The starting design was a nanobody that sat against the strands and neighbouring loops of Veg protein, using its framework as well as CDR2 and CDR3. All effects on binding described here, like the structures, came from computation rather than experiment.

The target: MPNSIVEIKKKLDERIGEHVLVKAQAGRKRITTHHGILSKTYPAVFVIHLNDEQGTLDRVSYSYTDLLTRNISIAFDEAE

The starting nanobody: EVQLVESGGGLVQAGGSLRLSCVASGILSISYSMAWYRQPPGNERDWVATIYRDITYYADSVKGRFTVSRDNAKNTLYLQMNSLEPEDTATYYCWDSRRRIWGQGTLVTVSS

Structure prediction before any mutation:
Amino acid sequence: MPNSIVEIKKKLDERIGEHVLVKAQAGRKRITTHHGILSKTYPAVFVIHLNDEQGTLDRVSYSYTDLLTRNISIAFDEAE
Amino acid sequence: EVQLVESGGGLVQAGGSLRLSCVASGILSISYSMAWYRQPPGNERDWVATIYRDITYYADSVKGRFTVSRDNAKNTLYLQMNSLEPEDTATYYCWDSRRRIWGQGTLVTVSS
């Protein structure tokens, strides 16, 4: 598990364009799940292009701090 | 050994179109998660588009102009590029994200 924002960003930079599953805290005891593509990384946040069935959002950003604190988790597809 | 070979690149005027192909060999089928990237001269490789199962995703800079598709019977991934702009000039690479292999690239040059 990466232990710093720099390490997390470095790991994500290598996987831009890959499909991800993101699970995020959406309030007390509620977890949301998003499917999408890791499309871009910035110094403090990263962006997921969503497959949003409701059509209200086409992308979302999360902070690397959210990963470090485990407020969100991400999973990439496994290699074959 | 599995190989991906891109083709279809070339010189085209701004506003023109090209269709890139990426043919896979050494496997029975391409992965359900395939992508296109591009590397402009002197710059980093950028994500362009991904097809994940039947769902397509596009970078903001190409959305509405490029279409990714595949033909599983031919083990081929396609990128239809319309309304090309000089900023689209790059070497385009095919990526099998499940097997994590790159193609060798095909050069697209868009002149103004």

Numbering is sequential along each chain, not an antibody scheme. The binder's Tyr37 and Thr50 hydrogen-bonded to the target backbone at Ile16 and Gly17, while its Trp47 covered the target's Gly17, Ile37 and Ser39, and its Asp60 paired with the target's Arg59. Further along, CDR2 lay over the target's His19, His49 and Asn51, and CDR3 reached its acidic Glu18 and Glu78. Every mutation was made in the binder, on the best design so far, called the parent.

The first variant combined Tyr32Ser, at a CDR1 residue grazing the target's Asp77, with Thr50Ala, at the CDR2 residue that bonded to Gly17 and touched Ile37. It was expected to be a weaker binder. Ser32 made no steady contact, and Ala50 kept Ile37 but lost the hydrogen bond, while the binder's Trp47 left Gly17. The missing threonine hydroxyl was a plausible cause, though it was not tested alone.

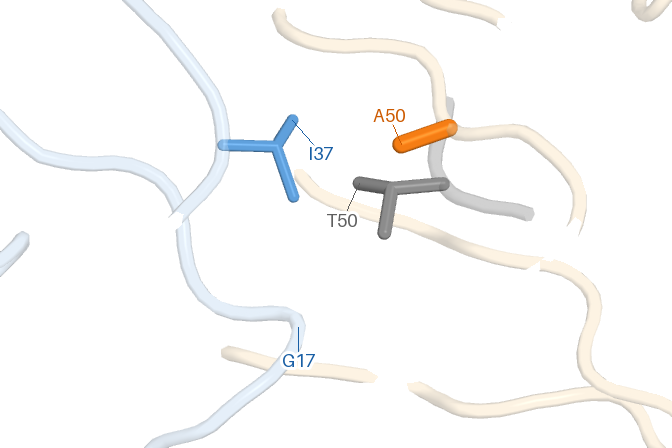
Thr50Ala beside the target's Gly17 and Ile37, with the old side chain gray, the new one orange and target residues blue. Each close-up shows one of several predicted models, with close polar atoms joined by dashes; the text follows the consensus of the predictions, so the two can differ.

Tyr52Arg replaced a CDR2 ring that lay on the target's His19 and hydrogen-bonded to Asp77. With it came Arg100Thr, in CDR3, where the arginine formed a salt bridge with the target's Glu18 despite the nearby positive Arg15. Predicted affinity decreased. The model could not place this variant reliably, so either loss might have been responsible.

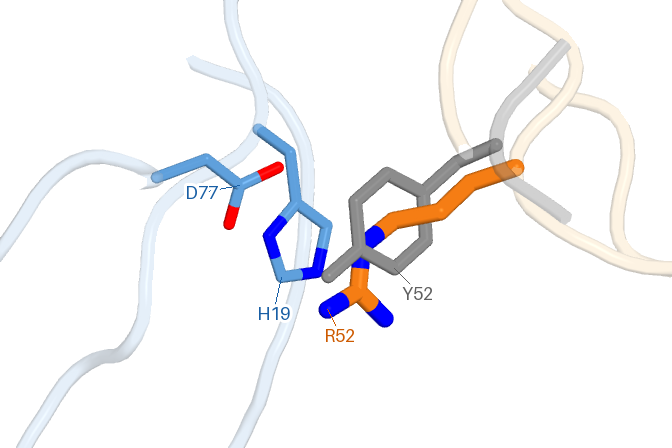
Tyr52Arg with the target's His19 and Asp77.

Tyr32Trp enlarged the ring that skimmed the target's Asp77. Predicted binding was essentially unchanged, and the parent stayed. The tryptophan did settle against Asp77, but extra aromatic surface on a carboxylate apparently offered little.

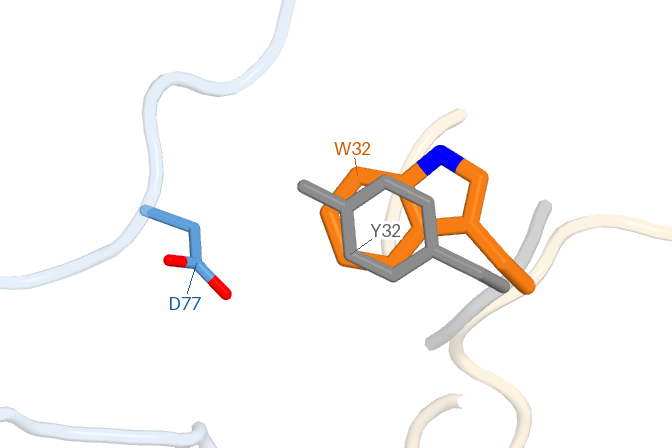
Tyr32Trp next to the target's Asp77.

In CDR3, Trp95Leu changed a residue that only brushed the target's Glu18, and Arg98Asp one that hydrogen-bonded to the backbone of Glu78. By the model, the variant was about as likely to bind as the parent, which was retained. Leu95 remained marginal, Asp98 sat near the like-charged Asp77, and the binder's Tyr52 lost its bond to that aspartate. The contacts did not explain why this cost so little.

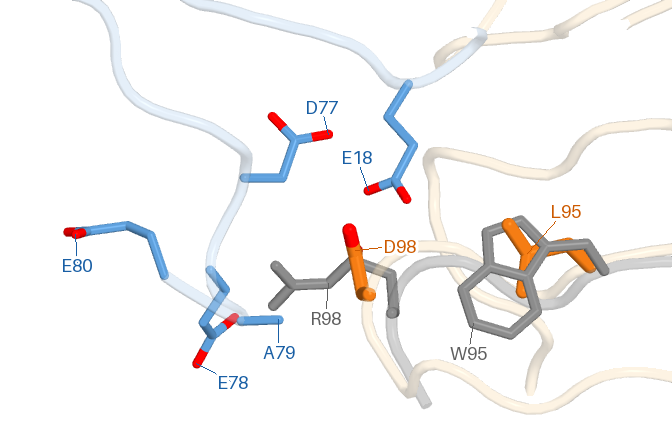
Arg98Asp and Trp95Leu with the target's Glu18, Asp77 and Glu78.

Thr50Arg altered the threonine bonded to the target's Gly17, and Tyr57Ile the CDR2 ring spread over its Gly36, Ile37, His49 and Asn51. Together they were predicted to destabilize the complex. No dependable pose emerged, though a long arginine might have been hard to accommodate so close to the target backbone.

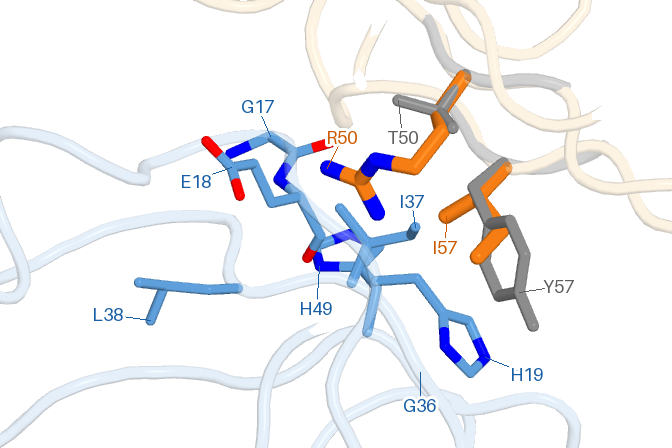
Tyr57Ile and Thr50Arg laid onto the parent's pose, near the target's Gly17, Ile37 and His49.

Arg100Tyr, on its own, removed both the salt bridge to the target's Glu18 and the like-charge pairing with Arg15. Predicted affinity held level, and the mutation was not adopted. Tyr100 hydrogen-bonded to both residues and rested on Glu18, while the binder's Tyr32 gained a bond to Asp77. A neutral polar group seemed able to stand in for the charge at this mixed site.

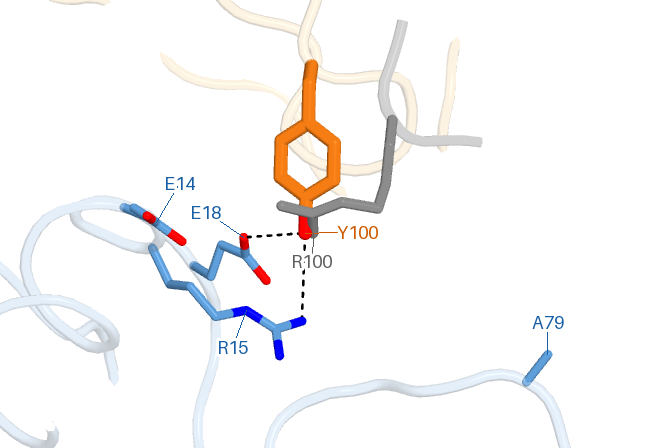
Arg100Tyr among the target's Glu14, Arg15, Glu18 and Ala79.

Ile55Asn changed a CDR2 residue that leaned on the target's Asn51. It was predicted to boost binding, and the variant became the parent. Asn55 hardly reached Asn51, so no new contact accounted for the gain. A polar side chain may simply have suited this polar edge better, or favored the turn of the loop.

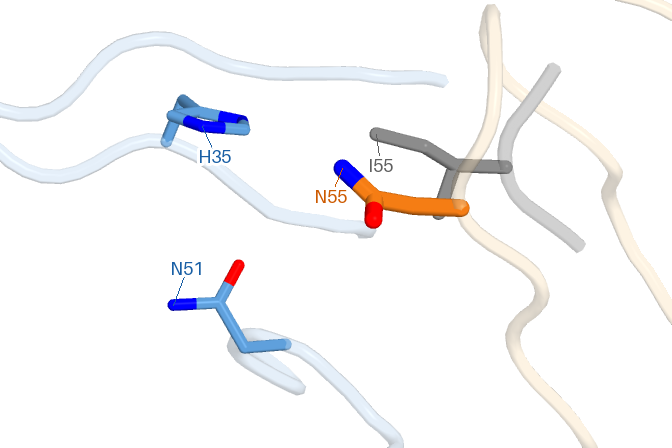
Ile55Asn near the target's His35 and Asn51.

Tyr52Ile and Tyr57Thr removed both CDR2 rings, the first from the target's His19 and Asp77, the second from a patch comprising Gly36, Ile37 and His49 to Asn51. This variant was expected to be a much weaker binder. Its placement was uncertain, and the two mutations could not be judged separately.

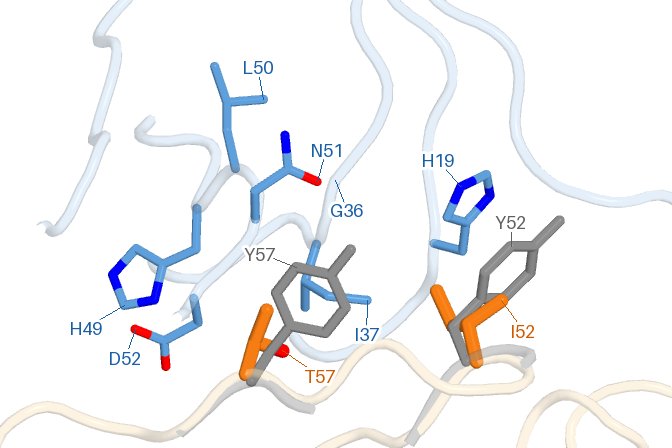
Tyr57Thr and Tyr52Ile laid onto the parent's pose, by the target's His19, Ile37, His49 and Asn51.

Tyr52Asp put an acid where the ring met the target's His19 and Asp77, and Arg100Tyr again replaced the arginine by Arg15, Glu18 and now Ala79. Predicted affinity decreased sharply, with no convincing pose. Since Arg100Tyr alone had been neutral in the earlier parent, suspicion fell on Asp52, which gave up the ring and would probably repel Asp77.

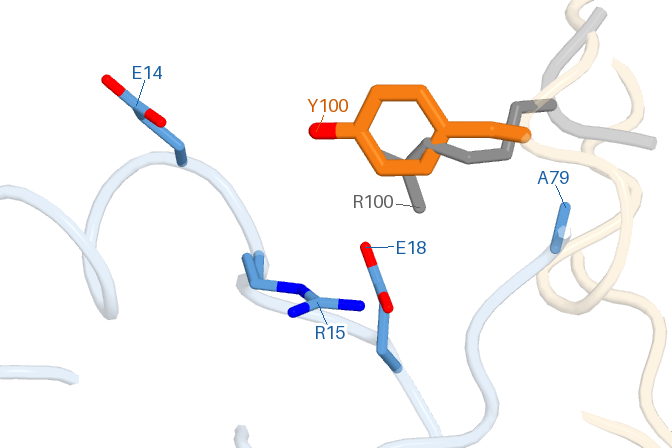
Arg100Tyr with the target's Arg15, Glu18 and Ala79.

Tyr57Phe took the hydroxyl off the ring covering the target's Ile37 and His49, while Tyr58Arg changed a CDR2 neighbour whose backbone bonded to the target's Asp52. The pair was predicted to leave stability much as it was, so the parent stood. Phe57 kept its contacts except Asn51, Arg58 added a salt bridge to Asp52, and the binder's Tyr52 reached His35. However, its Arg98 let go of Glu78, and these shifts may have cancelled.

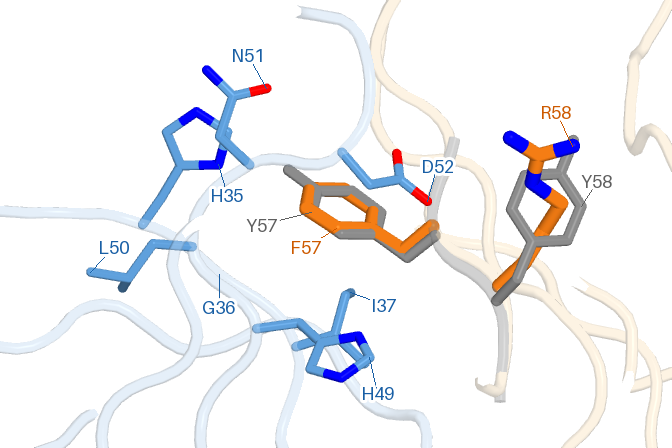
Tyr57Phe and Tyr58Arg with the target's Ile37, His49, Asn51 and Asp52.

Tyr52Arg, at the target's His19 and Asp77, returned alongside Arg100Lys, at its Arg15, Glu18 and Ala79. The combination was predicted to diminish binding. Yet Arg52 bonded to His19 and formed a salt bridge with Asp77, Lys100 kept the Glu18 bridge while losing Ala79, and the binder's Tyr37 packed against Ile16. Charge pairing perhaps could not replace the fit of a flat, rigid ring at position 52, though the lysine might also have contributed.

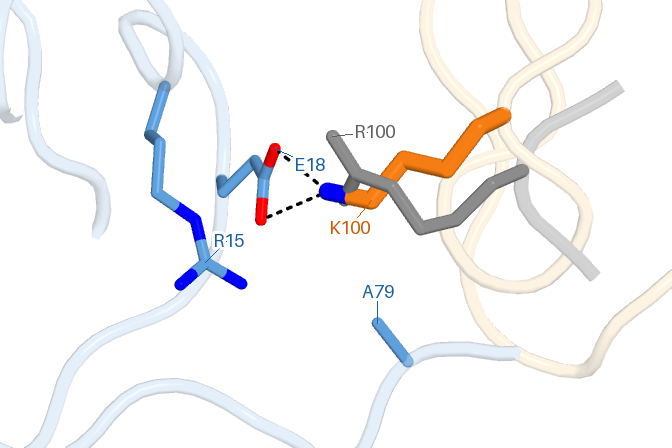
Arg100Lys beside the target's Arg15, Glu18 and Ala79.

Leu28Ser changed a CDR1 residue with no lasting target contact, and Thr56Leu a CDR2 residue just within reach of the target's Asp52. Expected binding stayed about the same, and neither was kept. Ser28 remained out of contact and Leu56 only grazed Asn51, suggesting that both were peripheral.

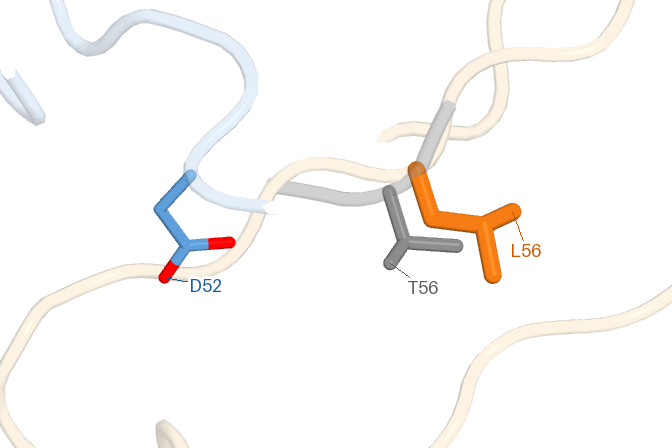
Thr56Leu near the target's Asp52.

Tyr57Thr, shrinking the ring over the target's Gly36, Ile37 and His49 to Asn51, was now paired with Arg98Leu. In this parent, Arg98 bonded to the target's Glu78 backbone and held Glu80 through packing, a backbone hydrogen bond and a salt bridge. Predicted affinity increased, and both mutations were carried forward. Thr57 retained Ile37 and His49, Leu98 lay against Asp77, and the binder's Arg100 lost Ala79. Compact packing may have served better than a flexible arginine on the target's tail, though neither mutation was isolated. The result also implicated Tyr52Ile in the earlier predicted loss with Thr57.

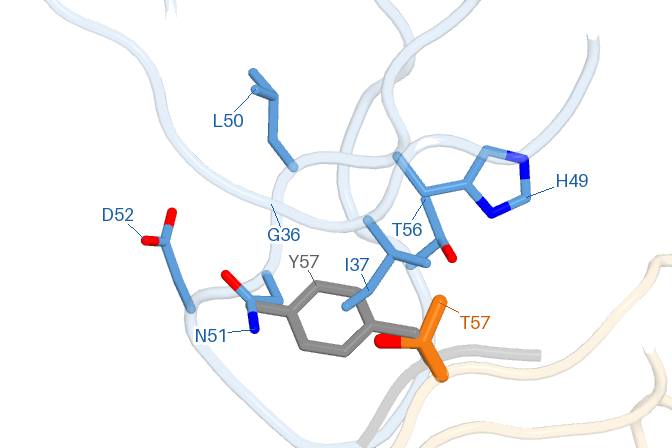
Tyr57Thr against the target's Gly36, Ile37, His49 and Asn51.

Ser97Arg lengthened a CDR3 residue on the fringe of the target's Glu18, while Arg100Leu replaced the arginine bridging to it. The model made this variant far less likely to bind and gave it no trustworthy pose. Leucine could make none of the polar bonds that arginine or tyrosine had made, and Arg97 evidently did not compensate.

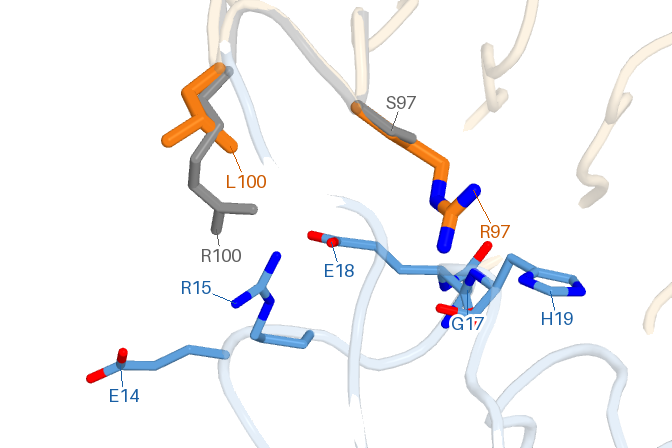
Arg100Leu and Ser97Arg laid onto the parent's pose, near the target's Arg15, Gly17 and Glu18.

Thr57Glu introduced a charge against the target's Ile37 and His49, and Arg100Trp a bulky ring by its Arg15 and Glu18. They were predicted to destabilize the complex severely, and the binding geometry was unresolved. A carboxylate might have suited Ile37 poorly, and tryptophan lacked the hydroxyl of the tolerated Tyr100.

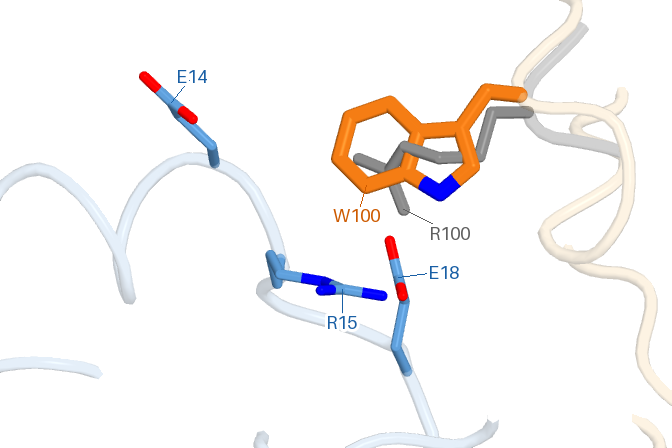
Arg100Trp laid onto the parent's pose, with the target's Glu14, Arg15 and Glu18.

Thr57Tyr restored the original ring where threonine touched the target's Ile37 and His49, and Leu98Ser shortened the side chain resting on Asp77. A weaker binder was expected. Tyr57 regained Leu50 and Asn51, but Ser98 made only glancing contact with Ala79 and Glu80. The broader footprint at position 57 apparently could not offset the lost leucine packing, or was itself unhelpful.

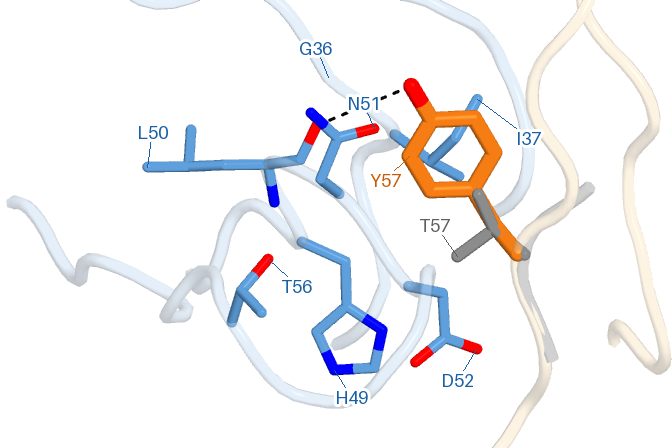
Thr57Tyr with the target's Ile37, His49, Leu50 and Asn51.

Thr57Leu changed the contact with the target's Ile37 and His49, while Arg100Glu reversed the charge facing Arg15 and Glu18. Predicted affinity decreased greatly. Without a reliable pose the cause stayed open, but repulsion from Glu18 probably outweighed any attraction to Arg15.

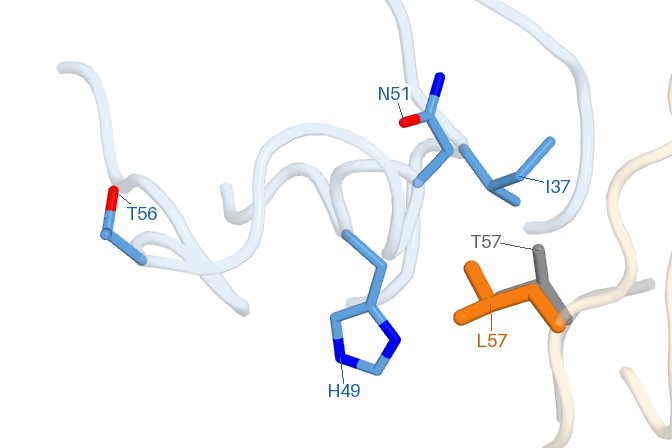
Thr57Leu laid onto the parent's pose, beside the target's Ile37, His49 and Asn51.

Ala35Ser added a hydroxyl to a CDR1 residue with no steady target contact, and Trp95Arg replaced the ring that only brushed the target's Glu18. The pair was predicted to stabilize the complex, and both were kept. Ser35 hydrogen-bonded to the Gly17 backbone, and Arg95 lay along Glu18 in a salt bridge. The binder's Arg100 also gained packing on Arg15, a bond to the Asp77 backbone and a salt bridge with Glu78. Two idle positions had found polar partners, which probably explained the gain, although their shares could not be separated.

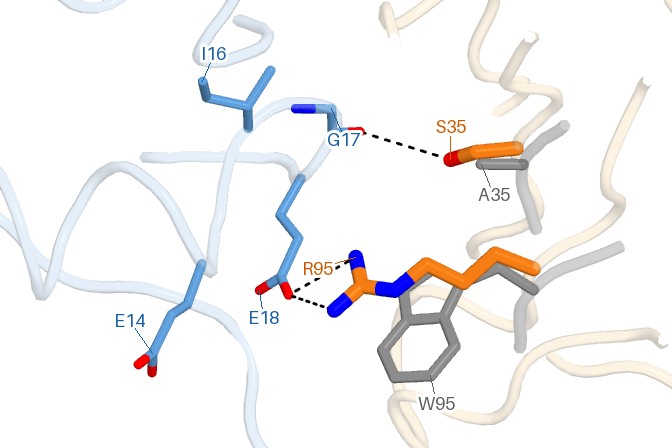
Trp95Arg and Ala35Ser with the target's Ile16, Gly17 and Glu18.

That variant was the best of the run, carrying Ala35Ser, Ile55Asn, Tyr57Thr, Trp95Arg and Arg98Leu. Its interface was modelled with confidence, and it was expected to be a far stronger binder than the starting design.

The final nanobody: EVQLVESGGGLVQAGGSLRLSCVASGILSISYSMSWYRQPPGNERDWVATIYRDNTTYADSVKGRFTVSRDNAKNTLYLQMNSLEPEDTATYYCRDSLRRIWGQGTLVTVSS

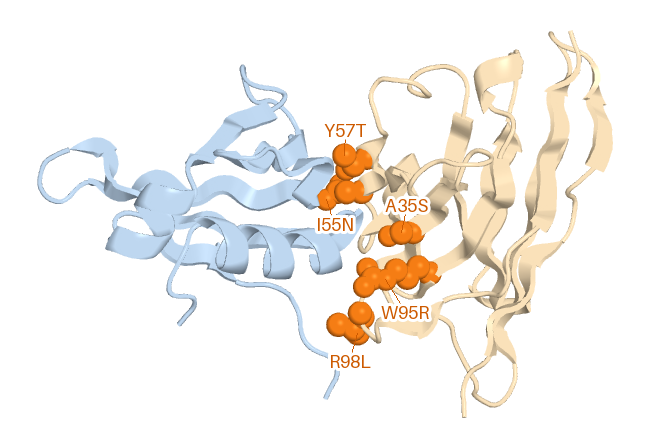
The whole final complex, with the target pale blue, the binder pale orange and the side chains that differ from the start as orange spheres.

Overall, the predictions favored a binder that met the target's backbone at Ile16 and Gly17 with hydroxyl groups, from Ser35, Tyr37 and Thr50, while Trp47 covered the adjoining surface around Ile37. They favored arginines at binder positions 95 and 100 for the target's Glu18 and Glu78, with tyrosine a tolerable substitute at 100 in the starting design. The binder's Tyr52 appeared important against His19 and Asp77, since every variant replacing it fared worse, although always with a second mutation. The preferred combination also had a small threonine at 57 over the target's Ile37 and His49, a leucine at 98 along Asp77 to Ala79, and a polar asparagine at 55, with the binder's Asp60 still paired to Arg59.

The predictions argued against replacing the binder's Thr50 or Tyr52, and against acidic or largely hydrophobic side chains at 100, though all of that evidence came from paired mutations. Added bulk at the peripheral positions 32 and 56 brought no predicted benefit, and an extra salt bridge did not by itself ensure a better design.